# Design review: a minibinder against a cupin 2 barrel protein

The target is a Cupin 2 conserved barrel domain-containing protein from an Actinomycetes bacterium, and the sequence below may be one domain of it.

Target sequence: MSDKYELISNNAVPKFLEPENALELKTLLNSANSAGAVSVTEVEISGEHRKLRTNSILRTYYLVSGNLEFEVDGETGIFLNPGDLLTLKQGCEYSLKGNAKYLVMNTPAFKDGDDTYLM

Starting minibinder, the first reference: QEYGFETEEAQEAFVQAQLDYLDENGIDDPELREEVELFGYRLARFAVKKDLDQDDVIEVLEQRKEMNEEYLSPVIEVFLEVLQ

A model of the two together, with the target as the first chain:
């Protein structure tokens, strides 16, 4: 393998289920394969995600397809269209819902303690 | 016991079975009870959407238990005790 690049084949990435958040997800990049720089998770959501506070320095959502609505720090009606990107800074309390495929990215890579569930 | 998820009545019976387990075992923890109820309805709705039966749900719970560091472990254990 070349040390200049790494291809992550999506169909080779195992899928995990988070029923309490209505998610099916695939972790494409994590701390190990990104040297801690970034995590990238492909997510399919079909319902409502539990409300949480992000402790990640920067969390980013990119909508691939479908419909996705956020509530951030009490503000409702934040709708993403495919191709839209939403950034959430450390300490934001939020929830999301929809029928969508999106990427969620954490900079630096996701680690234990980056999510605090509120309800 | 065998639980279904397709109707509101089935979902209510599924959730009630978990709450009954807490009562039968003398578990008097209002926070756990609230979490069990909320998780139960979310799990049942997920099962309907993904067309999961009880054996599938047990597998999901076992997988989720391995991913979950601490905060859902007491909740997941209630469901595994009732369903298995």
């Amino acid at each position: 393998m070349s040390d200049k690049y790494e291809l992550i084949s999506n169909n080779a990435v195992p899928k995990f289920l988070e029923p309490e958040n209505a998610l099916e997800l695939k972790t494409l990049l994590n701390s190990a394969n990104s040297a801690g720089a970034v995590s990238v998770t492909e997510v399919e959501i079909s319902g409502e995600h539990r409300k949480l506070r992000t402790n990640s320095i920067l969390r980013t959502y990119y909508l691939v397809s479908g419909n996705l609505e956020f509530e951030v720090d009490g503000e409702t009606g934040i709708f993403l269209n495919p191709g839209d990107l939403l950034t959430l800074k450390q300490g934001c309390e939020y929830s999301l819902k929809g029928n969508a495929k999106y990427l969620v990215m954490n900079t630096p890579a996701f680690k234990d303690g980056d999510d605090t569930y509120l309800m | 016991q065998e639980y279904g998820f397709e109707t509101e009545e089935a979902q209510e019976a599924f959730v009630q079975a978990q709450l009954d387990y807490l009562d039968e075992n003398g578990i008097d923890d209002p926070e756990l009870r609230e979490e069990v109820e909320l998780f139960g309805y979310r799990l049942a709705r997920f099962a309907v959407k993904k067309d999961l039966d009880q054996d599938d749900v047990i597998e999901v719970l076992e997988q989720r238990k391995e991913m979950n560091e601490e905060y859902l472990s007491p909740v997941i254990e209630v469901f595994l005790e009732v369903l298995q």

Every structure and every outcome described here is computed by a structure prediction model, and none has been tested at the bench.

1. The first step makes four replacements in the binder: arginine 42 to phenylalanine, phenylalanine 46 to tyrosine, tyrosine 71 to phenylalanine and leucine 72 to tyrosine. The variant scores far below the reference, which stays as it is. In the reference, Arg42 on helix 2 hydrogen-bonds to the backbone of target Glu20 and lies against Glu20 and Arg50, while Phe46 fills a greasy patch of target Leu17, Pro19 and Ala22. Tyr71, in a loop, touches target Tyr117, and Leu72 on helix 4 only grazes Glu20 and Arg50. The variant is not placed reliably on the target, so its new contacts cannot be read. The hydroxyl that tyrosine brings to the greasy patch may be part of the trouble, but the four changes are not separated.

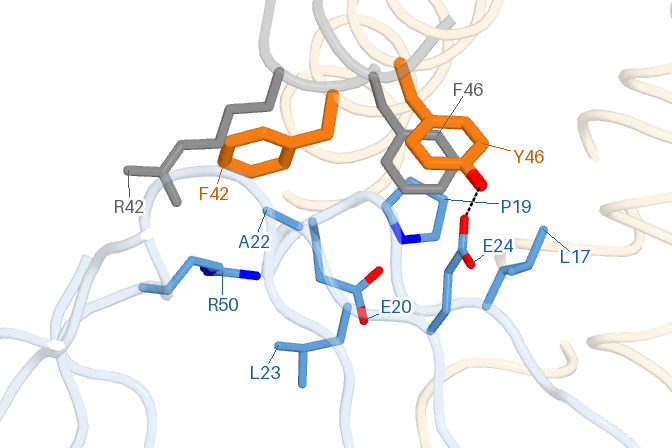
Close-up of phenylalanine 46 to tyrosine and arginine 42 to phenylalanine, with the old side chains gray, the new ones orange and target residues, including Leu17, Pro19, Glu20 and Arg50, blue. Only one of the repeated predictions is pictured each time, with dashes for its possible hydrogen bonds; a bond that most other predictions lack is treated as absent in the text.

2. Next come arginine 42 to glutamine, lysine 49 to alanine, tyrosine 71 to arginine and leucine 72 to alanine. Together they are expected to hurt badly, and the reference is kept. Lys49, on helix 2, hydrogen-bonds to the backbone of target Ser46 in the reference; Arg42, Tyr71 and Leu72 hold the contacts described in step 1. No trustworthy arrangement is predicted for the variant. Alanine has no polar side-chain group with which to replace the lysine's hydrogen bond, which may contribute, though no single replacement can be blamed.

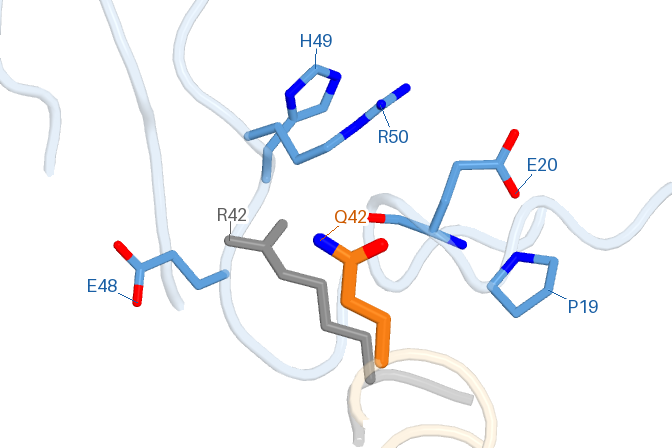
Close-up of arginine 42 to glutamine, with target residues Pro19, Glu20, Glu48, His49 and Arg50 drawn.

3. This step replaces valine 57 with alanine on helix 3 and serine 73 with aspartate on helix 4. The pair scores above the reference and becomes the new one, so Ala57 and Asp73 are carried forward. Neither position has a lasting contact with the target before or after the change. The contacts therefore do not explain the gain, and nothing here shows which of the two matters.

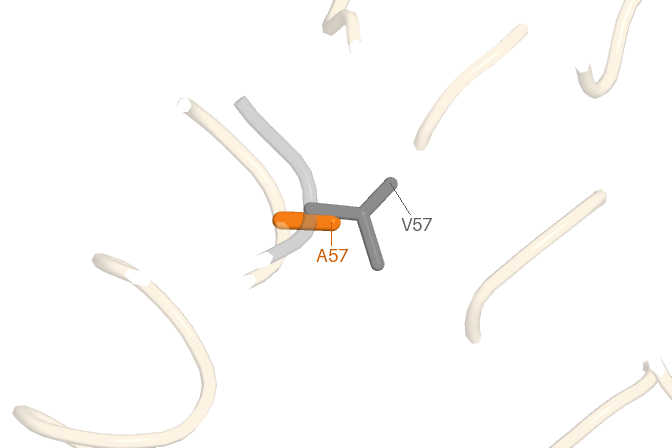
Close-up of valine 57 to alanine, where no target residue is close enough to be drawn.

4. A single replacement follows, arginine 42 to glutamate on helix 2. The modelled interaction gets stronger, and Glu42 joins the reference. The old arginine hydrogen-bonds to the backbones of target Glu20 and Glu48 and lies against Glu20 and Arg50. The new glutamate gives up those hydrogen bonds, keeps its contact with Glu20 and forms a salt bridge with target Arg50. A likely reason for the gain is charge: an acid attracts Arg50, where an arginine would repel it.

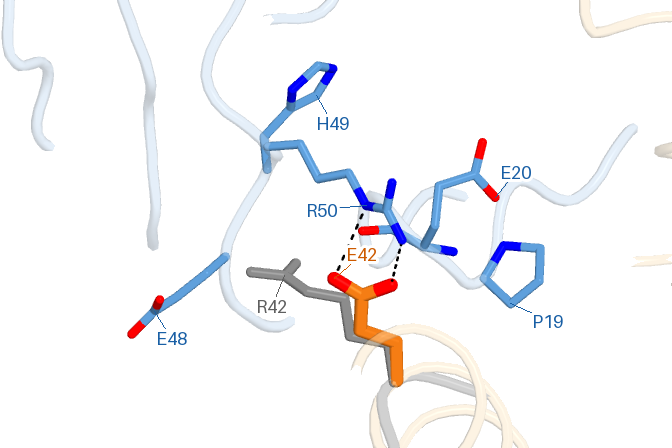
Close-up of arginine 42 to glutamate, with target residues Pro19, Glu20, Glu48, His49 and Arg50 drawn.

5. Here glutamate 42 goes to leucine and phenylalanine 46 to tyrosine, both on helix 2. The score drops far below the reference, which does not change. Glu42 has its salt bridge with target Arg50 to lose, and Phe46 its greasy contacts with Leu17, Pro19, Ala22 and Leu23. The model cannot settle on a position for the variant. Leucine carries no charge to pair with Arg50, which probably costs something, but the tyrosine is changed at the same time and the two effects stay tangled.

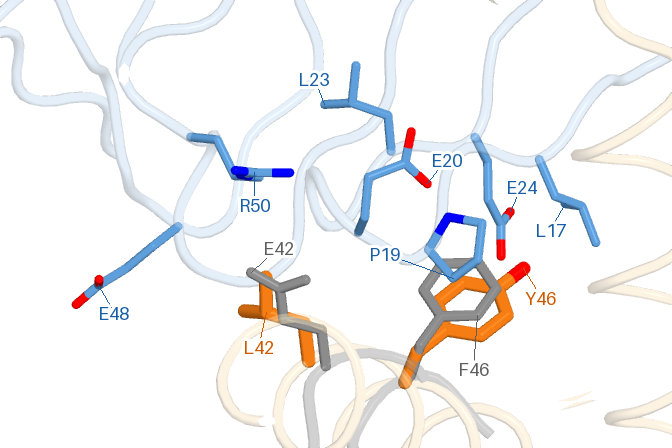
Close-up of phenylalanine 46 to tyrosine and glutamate 42 to leucine, with target residues including Leu17, Pro19, Glu20 and Arg50 drawn.

6. Four replacements are made together: glutamate 35 to aspartate, glutamine 63 to glycine, arginine 64 to histidine and glutamate 69 to aspartate. The result is a large predicted loss, and the reference holds. In it, Glu35 on helix 2 pairs with target Arg50. On helix 3, Gln63 lies against Phe16 and hydrogen-bonds to the backbone of Leu17, while Arg64 touches Glu18 and Glu20 and forms a salt bridge with Glu20. Glu69, in a loop, sits by Asp112 despite their like charges and hydrogen-bonds to the backbone of Gly113. The variant's placement is too uncertain to interpret. Glycine has no side chain to do the work of Gln63, one possible cause among four.

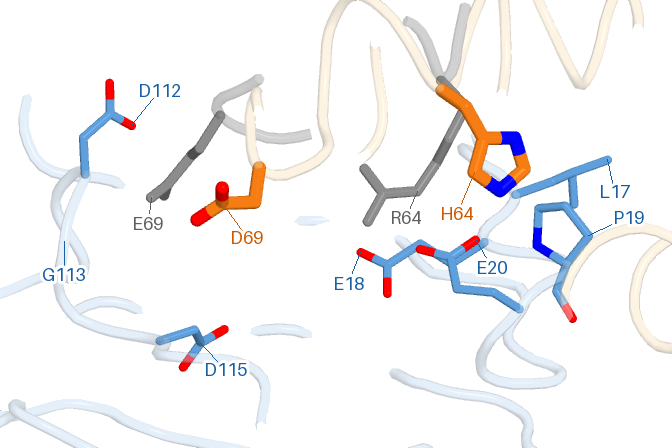
Close-up of arginine 64 to histidine and glutamate 69 to aspartate, the variant laid onto the earlier design's pose, with target residues including Glu18, Glu20, Asp112 and Gly113 drawn.

7. Lysine 50 to asparagine, on helix 2, is paired with methionine 67 to valine, on helix 3. This double change scores far below the reference, so neither is kept. Lys50 rests on target Glu24 and forms a salt bridge with it, and Met67 touches target Phe16. Neither contact can be followed into the variant, whose binding position is unclear. Asparagine is neutral and cannot answer Glu24's negative charge, which may matter, but the smaller valine could also contribute.

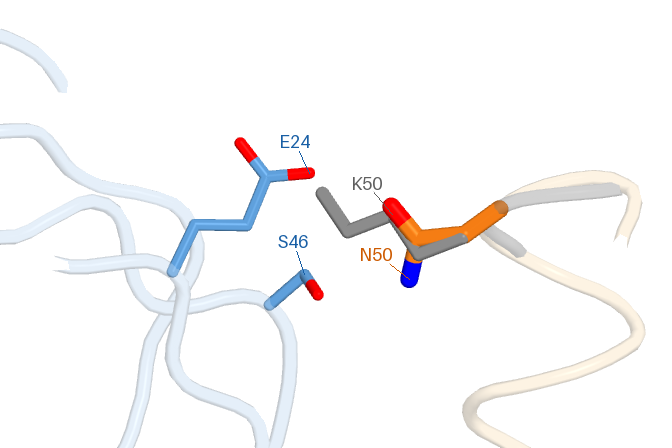
Close-up of lysine 50 to asparagine, the variant laid onto the earlier design's pose, with target residues Glu24 and Ser46 drawn.

8. Glutamate 35 to glutamine, lysine 50 to glutamine, arginine 64 to histidine and glutamate 69 to isoleucine are tried as a set. The modelled interaction becomes much weaker, and the reference remains. This time the binder is placed differently on the target. Gln35 now touches Pro14, Gln50 hydrogen-bonds to Arg50, His64 meets Phe16 and Leu17, and Ile69 lies on Leu17. The salt bridges of Glu35 with Arg50, Lys50 with Glu24 and Arg64 with Glu20 are all gone. Losing so much charge pairing may be what loosens the original placement, though the set cannot be divided.

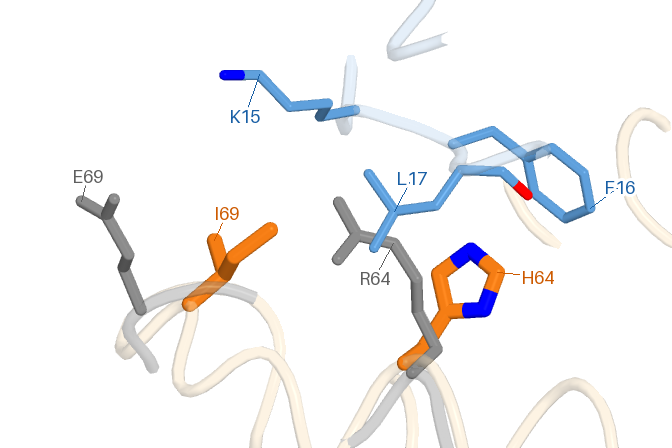
Close-up of arginine 64 to histidine and glutamate 69 to isoleucine, the old binder laid onto the new pose, with target residues Lys15, Phe16 and Leu17 drawn.

9. All four replacements in this step are on helix 2: leucine 38 to glycine, leucine 43 to glutamate, lysine 49 to isoleucine and lysine 50 to arginine. They are expected to hurt, and by a wide margin; the reference stands. Leu38 lies against target Arg50 and Met119, Leu43 against Pro19, Lys49 on Ser46 and Lys50 on Glu24. None of these contacts can be traced in the variant, which has no dependable placement. A charged glutamate is a poor substitute for a leucine resting on proline, a plausible but unisolated cause.

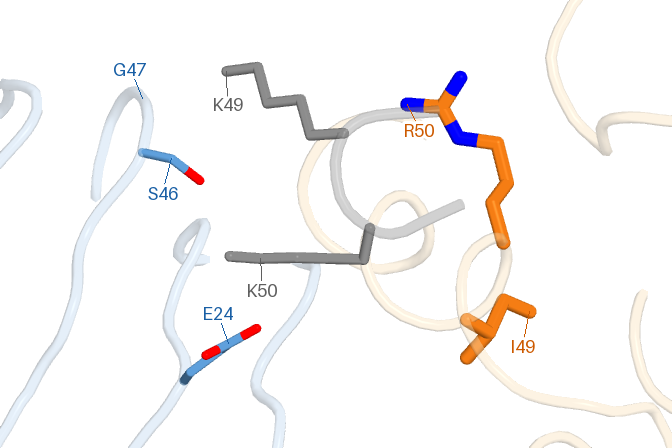
Close-up of lysine 50 to arginine and lysine 49 to isoleucine, the variant laid onto the earlier design's pose, with target residues Glu24, Ser46 and Gly47 drawn.

10. Leucine 38 to tyrosine, on helix 2, is combined with glutamine 63 to alanine, on helix 3. The pair falls far below the reference, which is retained. Leu38 touches target Arg50 and Met119; Gln63 lies on Phe16 and hydrogen-bonds to the backbone of Leu17. The variant's position is not predicted with any assurance. Alanine lacks the amide that makes the hydrogen bond, so its loss may count, but the bulkier tyrosine is an equal suspect.

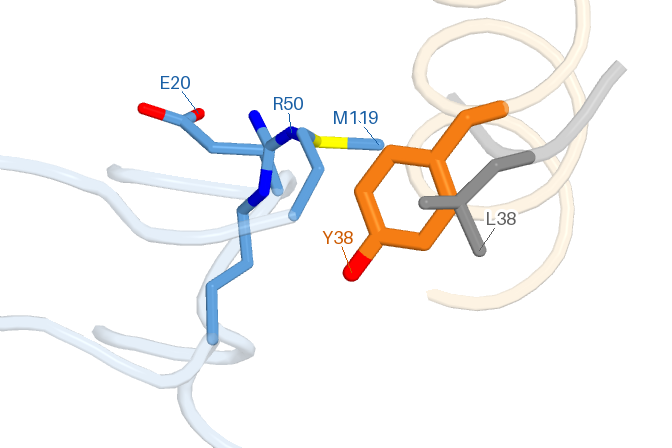
Close-up of leucine 38 to tyrosine, with target residues Glu20, Arg50 and Met119 drawn.

11. Two neighbouring parts of helix 2 change here: phenylalanine 46 to lysine and lysine 49 to arginine. The variant scores far below the reference, and both residues revert. Phe46 is surrounded by target Leu17, Pro19, Ala22 and Leu23, while Lys49 touches Ser46 and hydrogen-bonds to its backbone. How the new side chains meet the target is unresolved. A charged lysine in a greasy patch is the likelier difficulty, since arginine at least keeps the positive charge at 49, but this remains an inference.

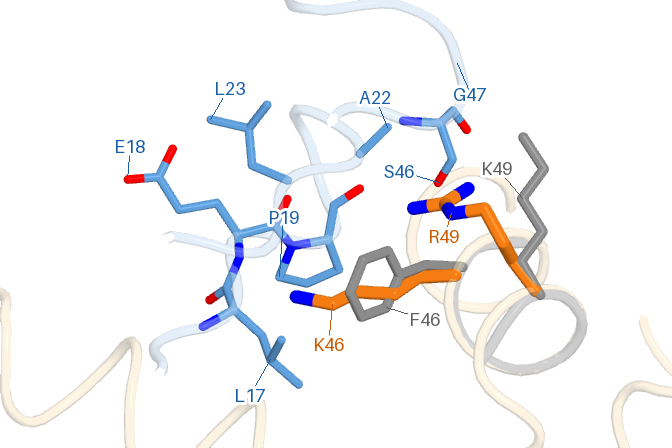
Close-up of phenylalanine 46 to lysine and lysine 49 to arginine, the variant laid onto the earlier design's pose, with target residues including Leu17, Pro19, Ala22 and Ser46 drawn.

12. Leucine 72 to serine, on helix 4, is made alone. It scores below the reference, a plain loss rather than a large one, and Leu72 stays. The leucine lies against target Glu20; the serine has no lasting contact with the target. Arg64's contacts with Glu18 and Glu20 disappear too, as does the close approach of Glu69 to Asp112. Serine is smaller and more polar, so it probably cannot cover the same surface.

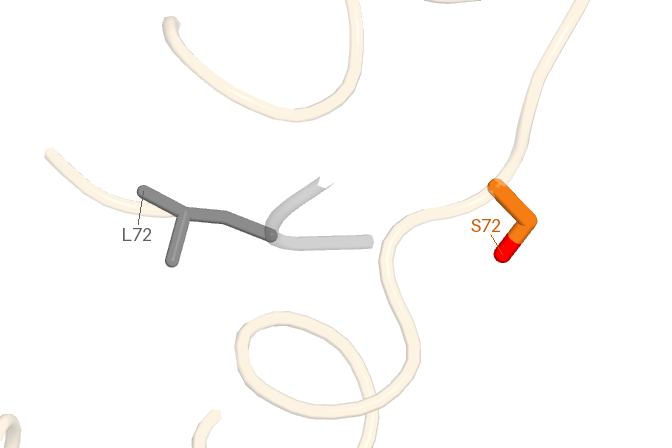
Close-up of leucine 72 to serine, the old binder laid onto the new pose, where no target residue is close enough to be drawn.

13. This step groups alanine 10 to glutamine and alanine 13 to glutamate, on helix 1, with glutamate 35 to aspartate and glutamate 69 to aspartate. The group scores above the reference, and all four are carried forward. Positions 10 and 13 have no lasting target contact either way. Asp35 loses the salt bridge with target Arg50 and just reaches Met119, while Asp69 loses its contacts with Asp112 and Gly113. Arg64's contact with Glu20 and Tyr71's with Tyr117 also go. Fewer contacts accompany a better score, so the contacts do not explain the gain.

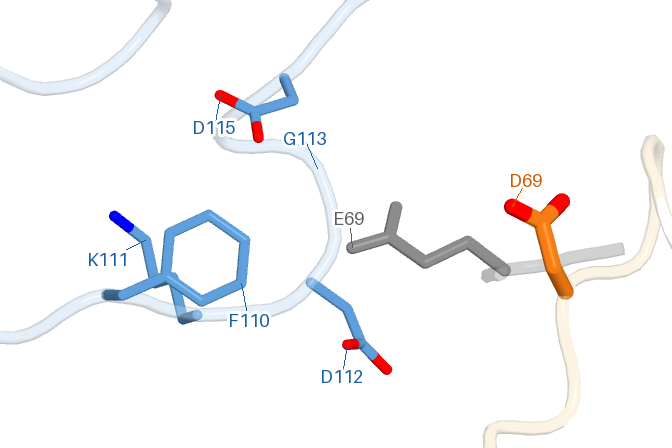
Close-up of glutamate 69 to aspartate, with target residues including Asp112, Gly113 and Asp115 drawn.

14. Phenylalanine 39 to histidine, on helix 2, is a lone replacement. The predicted loss is large, and the reference keeps its phenylalanine. Phe39 lies against target Pro19 and Glu20. With histidine the binder has no reliable predicted position, so the fate of those contacts is unknown. Histidine is also aromatic but more polar, and probably suits the surface of Pro19 less well.

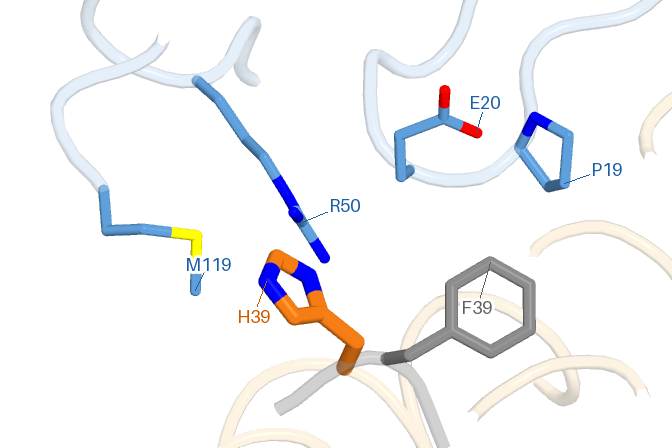
Close-up of phenylalanine 39 to histidine, the variant laid onto the earlier design's pose, with target residues Pro19, Glu20, Arg50 and Met119 drawn.

15. Glutamate 42 to arginine, on helix 2, is tested with aspartate 56 to glutamate, on helix 3. The two score far below the reference, which is unchanged. Arg42 forms a salt bridge with target Glu48 but gives up the one Glu42 has with Arg50. Position 56 has no lasting contact in either form. Elsewhere, Phe46 gains Leu23 and Arg64 pairs with Glu18, while Leu38 loses Met119 and Phe39 loses Pro19. Setting a positive charge near Arg50 again may explain the drop, though position 56 changes as well.

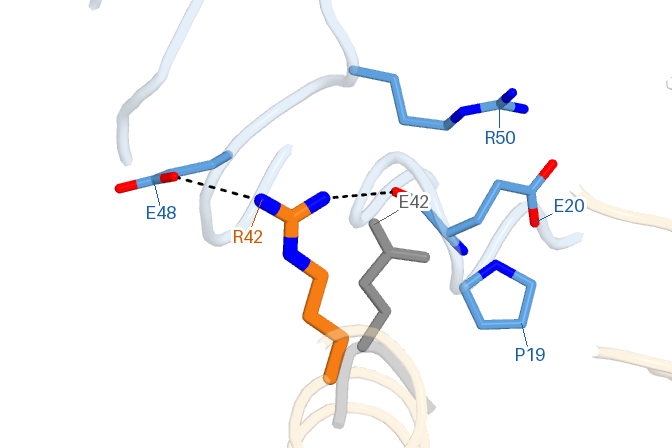
Close-up of glutamate 42 to arginine, with target residues Pro19, Glu20, Glu48 and Arg50 drawn.

16. Leucine 38 to alanine joins glutamate 42 to arginine, both on helix 2. The modelled interaction is again much weaker, and the reference is kept. Arg42 hydrogen-bonds to the backbones of target Glu20 and Glu48, yet the salt bridge with Arg50 is lost. Ala38 no longer reaches Met119, and Phe39 loses Pro19. Alanine is probably too short to replace the leucine's contact, but its share of the loss cannot be told from the arginine's.

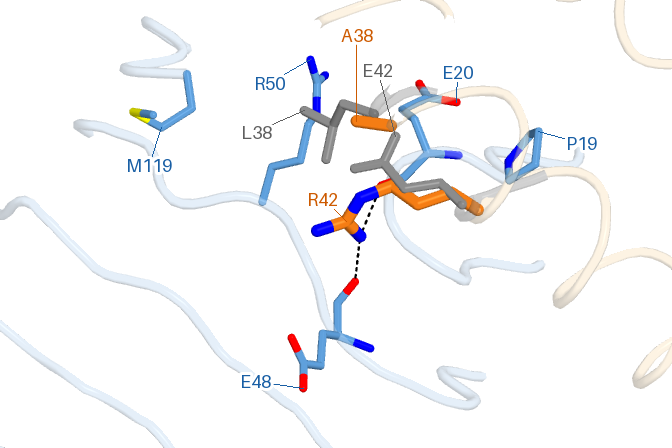
Close-up of glutamate 42 to arginine and leucine 38 to alanine, with target residues Pro19, Glu20, Glu48, Arg50 and Met119 drawn.

17. The set here is tyrosine 21 to phenylalanine on helix 1, with glutamate 42 to arginine, phenylalanine 46 to tyrosine and lysine 50 to glutamate on helix 2. It is expected to hurt severely, and nothing is carried forward. Tyr21 has no lasting target contact, whereas Glu42 pairs with Arg50, Phe46 covers Leu17, Pro19 and Ala22, and Lys50 pairs with Glu24. The variant cannot be placed with confidence. Glutamate at 50 would set like charges against each other at Glu24, one likely contributor among several.

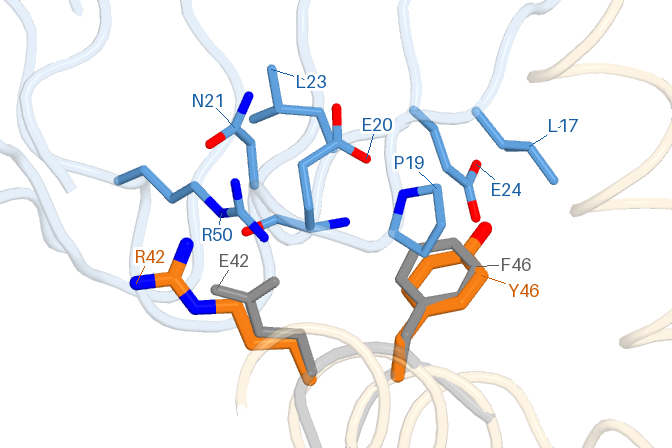
Close-up of phenylalanine 46 to tyrosine and glutamate 42 to arginine, the variant laid onto the earlier design's pose, with target residues including Leu17, Pro19, Glu20 and Arg50 drawn.

18. Phenylalanine 39 to leucine, glutamate 42 to glutamine, phenylalanine 46 to histidine and glutamine 63 to lysine are replaced together. The score lands far below the reference, which survives intact. At stake are Phe39's contact with target Pro19 and Glu20, Glu42's salt bridge with Arg50, Phe46's greasy patch and Gln63's contacts with Phe16 and Leu17. No clear binding position emerges. Glutamine is neutral and cannot form the salt bridge, a probable cost, but not one this set isolates.

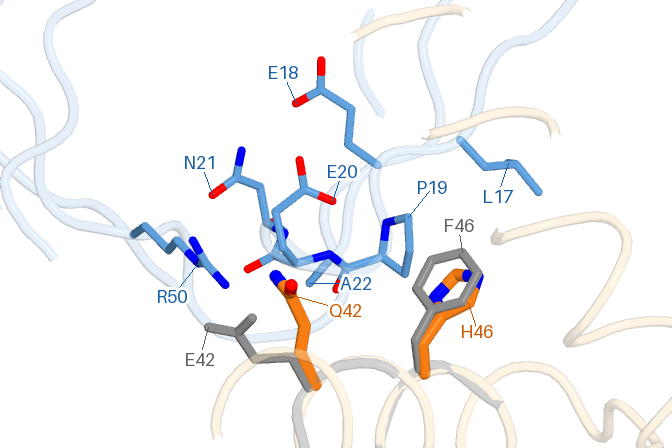
Close-up of glutamate 42 to glutamine and phenylalanine 46 to histidine, the variant laid onto the earlier design's pose, with target residues including Leu17, Pro19, Glu20 and Arg50 drawn.

19. Glutamate 42 to arginine, phenylalanine 46 to tyrosine, lysine 50 to asparagine and glutamine 63 to alanine make up this step. The variant scores well below the reference, a large drop, and the reference does not move. The replacements touch the partners of Arg50, the greasy patch, Glu24 and the Phe16 and Leu17 edge all at once, and the variant's placement is left in doubt. Both salt-bridging charges, at 42 and 50, are removed or reversed, which may weigh heavily; the separate costs are unknown.

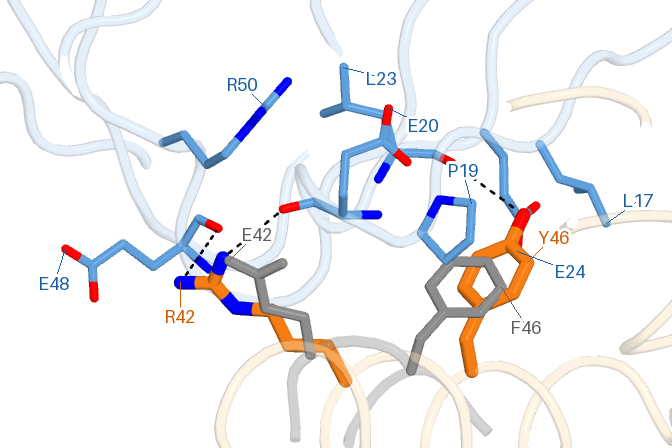
Close-up of phenylalanine 46 to tyrosine and glutamate 42 to arginine, with target residues including Leu17, Pro19, Glu20 and Arg50 drawn.

The overall best is the design from step 13, which scores far above the starting one. It carries Gln10, Glu13, Asp35, Glu42, Ala57, Asp69 and Asp73.

Final minibinder: QEYGFETEEQQEEFVQAQLDYLDENGIDDPELREDVELFGYELARFAVKKDLDQDDAIEVLEQRKEMNDEYLDPVIEVFLEVLQ

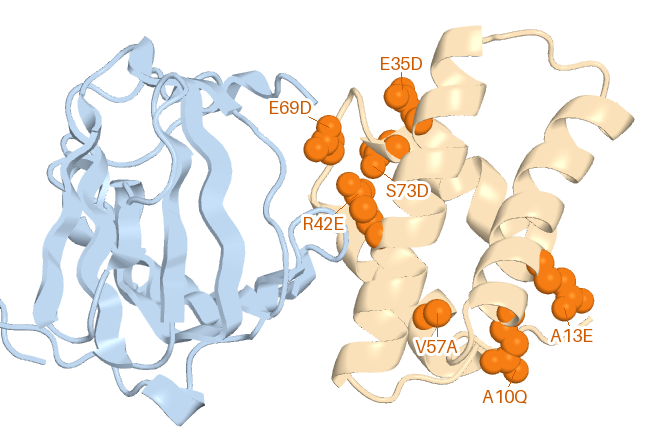
The whole final complex, with the target pale blue, the binder pale orange and the side chains that differ from the start shown as orange spheres.

What this target wants, as far as the predictions favor anything, is a greasy core flanked by matched charges. Binder helix 2 carries most of it. Phe46 belongs against target Leu17, Pro19 and Ala22; tyrosine, lysine and histidine there all appear in variants that score far lower, though always alongside other changes. Phe39 has firmer support, because histidine alone causes a large predicted loss. Leucines suit positions 38 and 43, near Met119 and Pro19, and Leu72 on helix 4 is favored over serine by a single replacement.

Among the charges, the clearest lesson is an acid at 42 facing target Arg50: glutamate improves on arginine by itself, and returning to arginine goes with large losses in mixed sets. A lysine at 50 facing Glu24 and an arginine at 64 facing Glu20 also look worth keeping, as does Gln63 beside Phe16 and Leu17, but their replacements are never tested alone. The salt bridge from position 35 seems less essential, since aspartate there loses it within a group that scores higher.

The predictions advise against polar or charged side chains in the greasy patch, against like charges at Arg50 and Glu24, and against changing several contact residues at once. They also caution against judging by contacts alone: the gains that include positions 10, 13, 57 and 73 arrive without any lasting target contact there, and their cause remains open.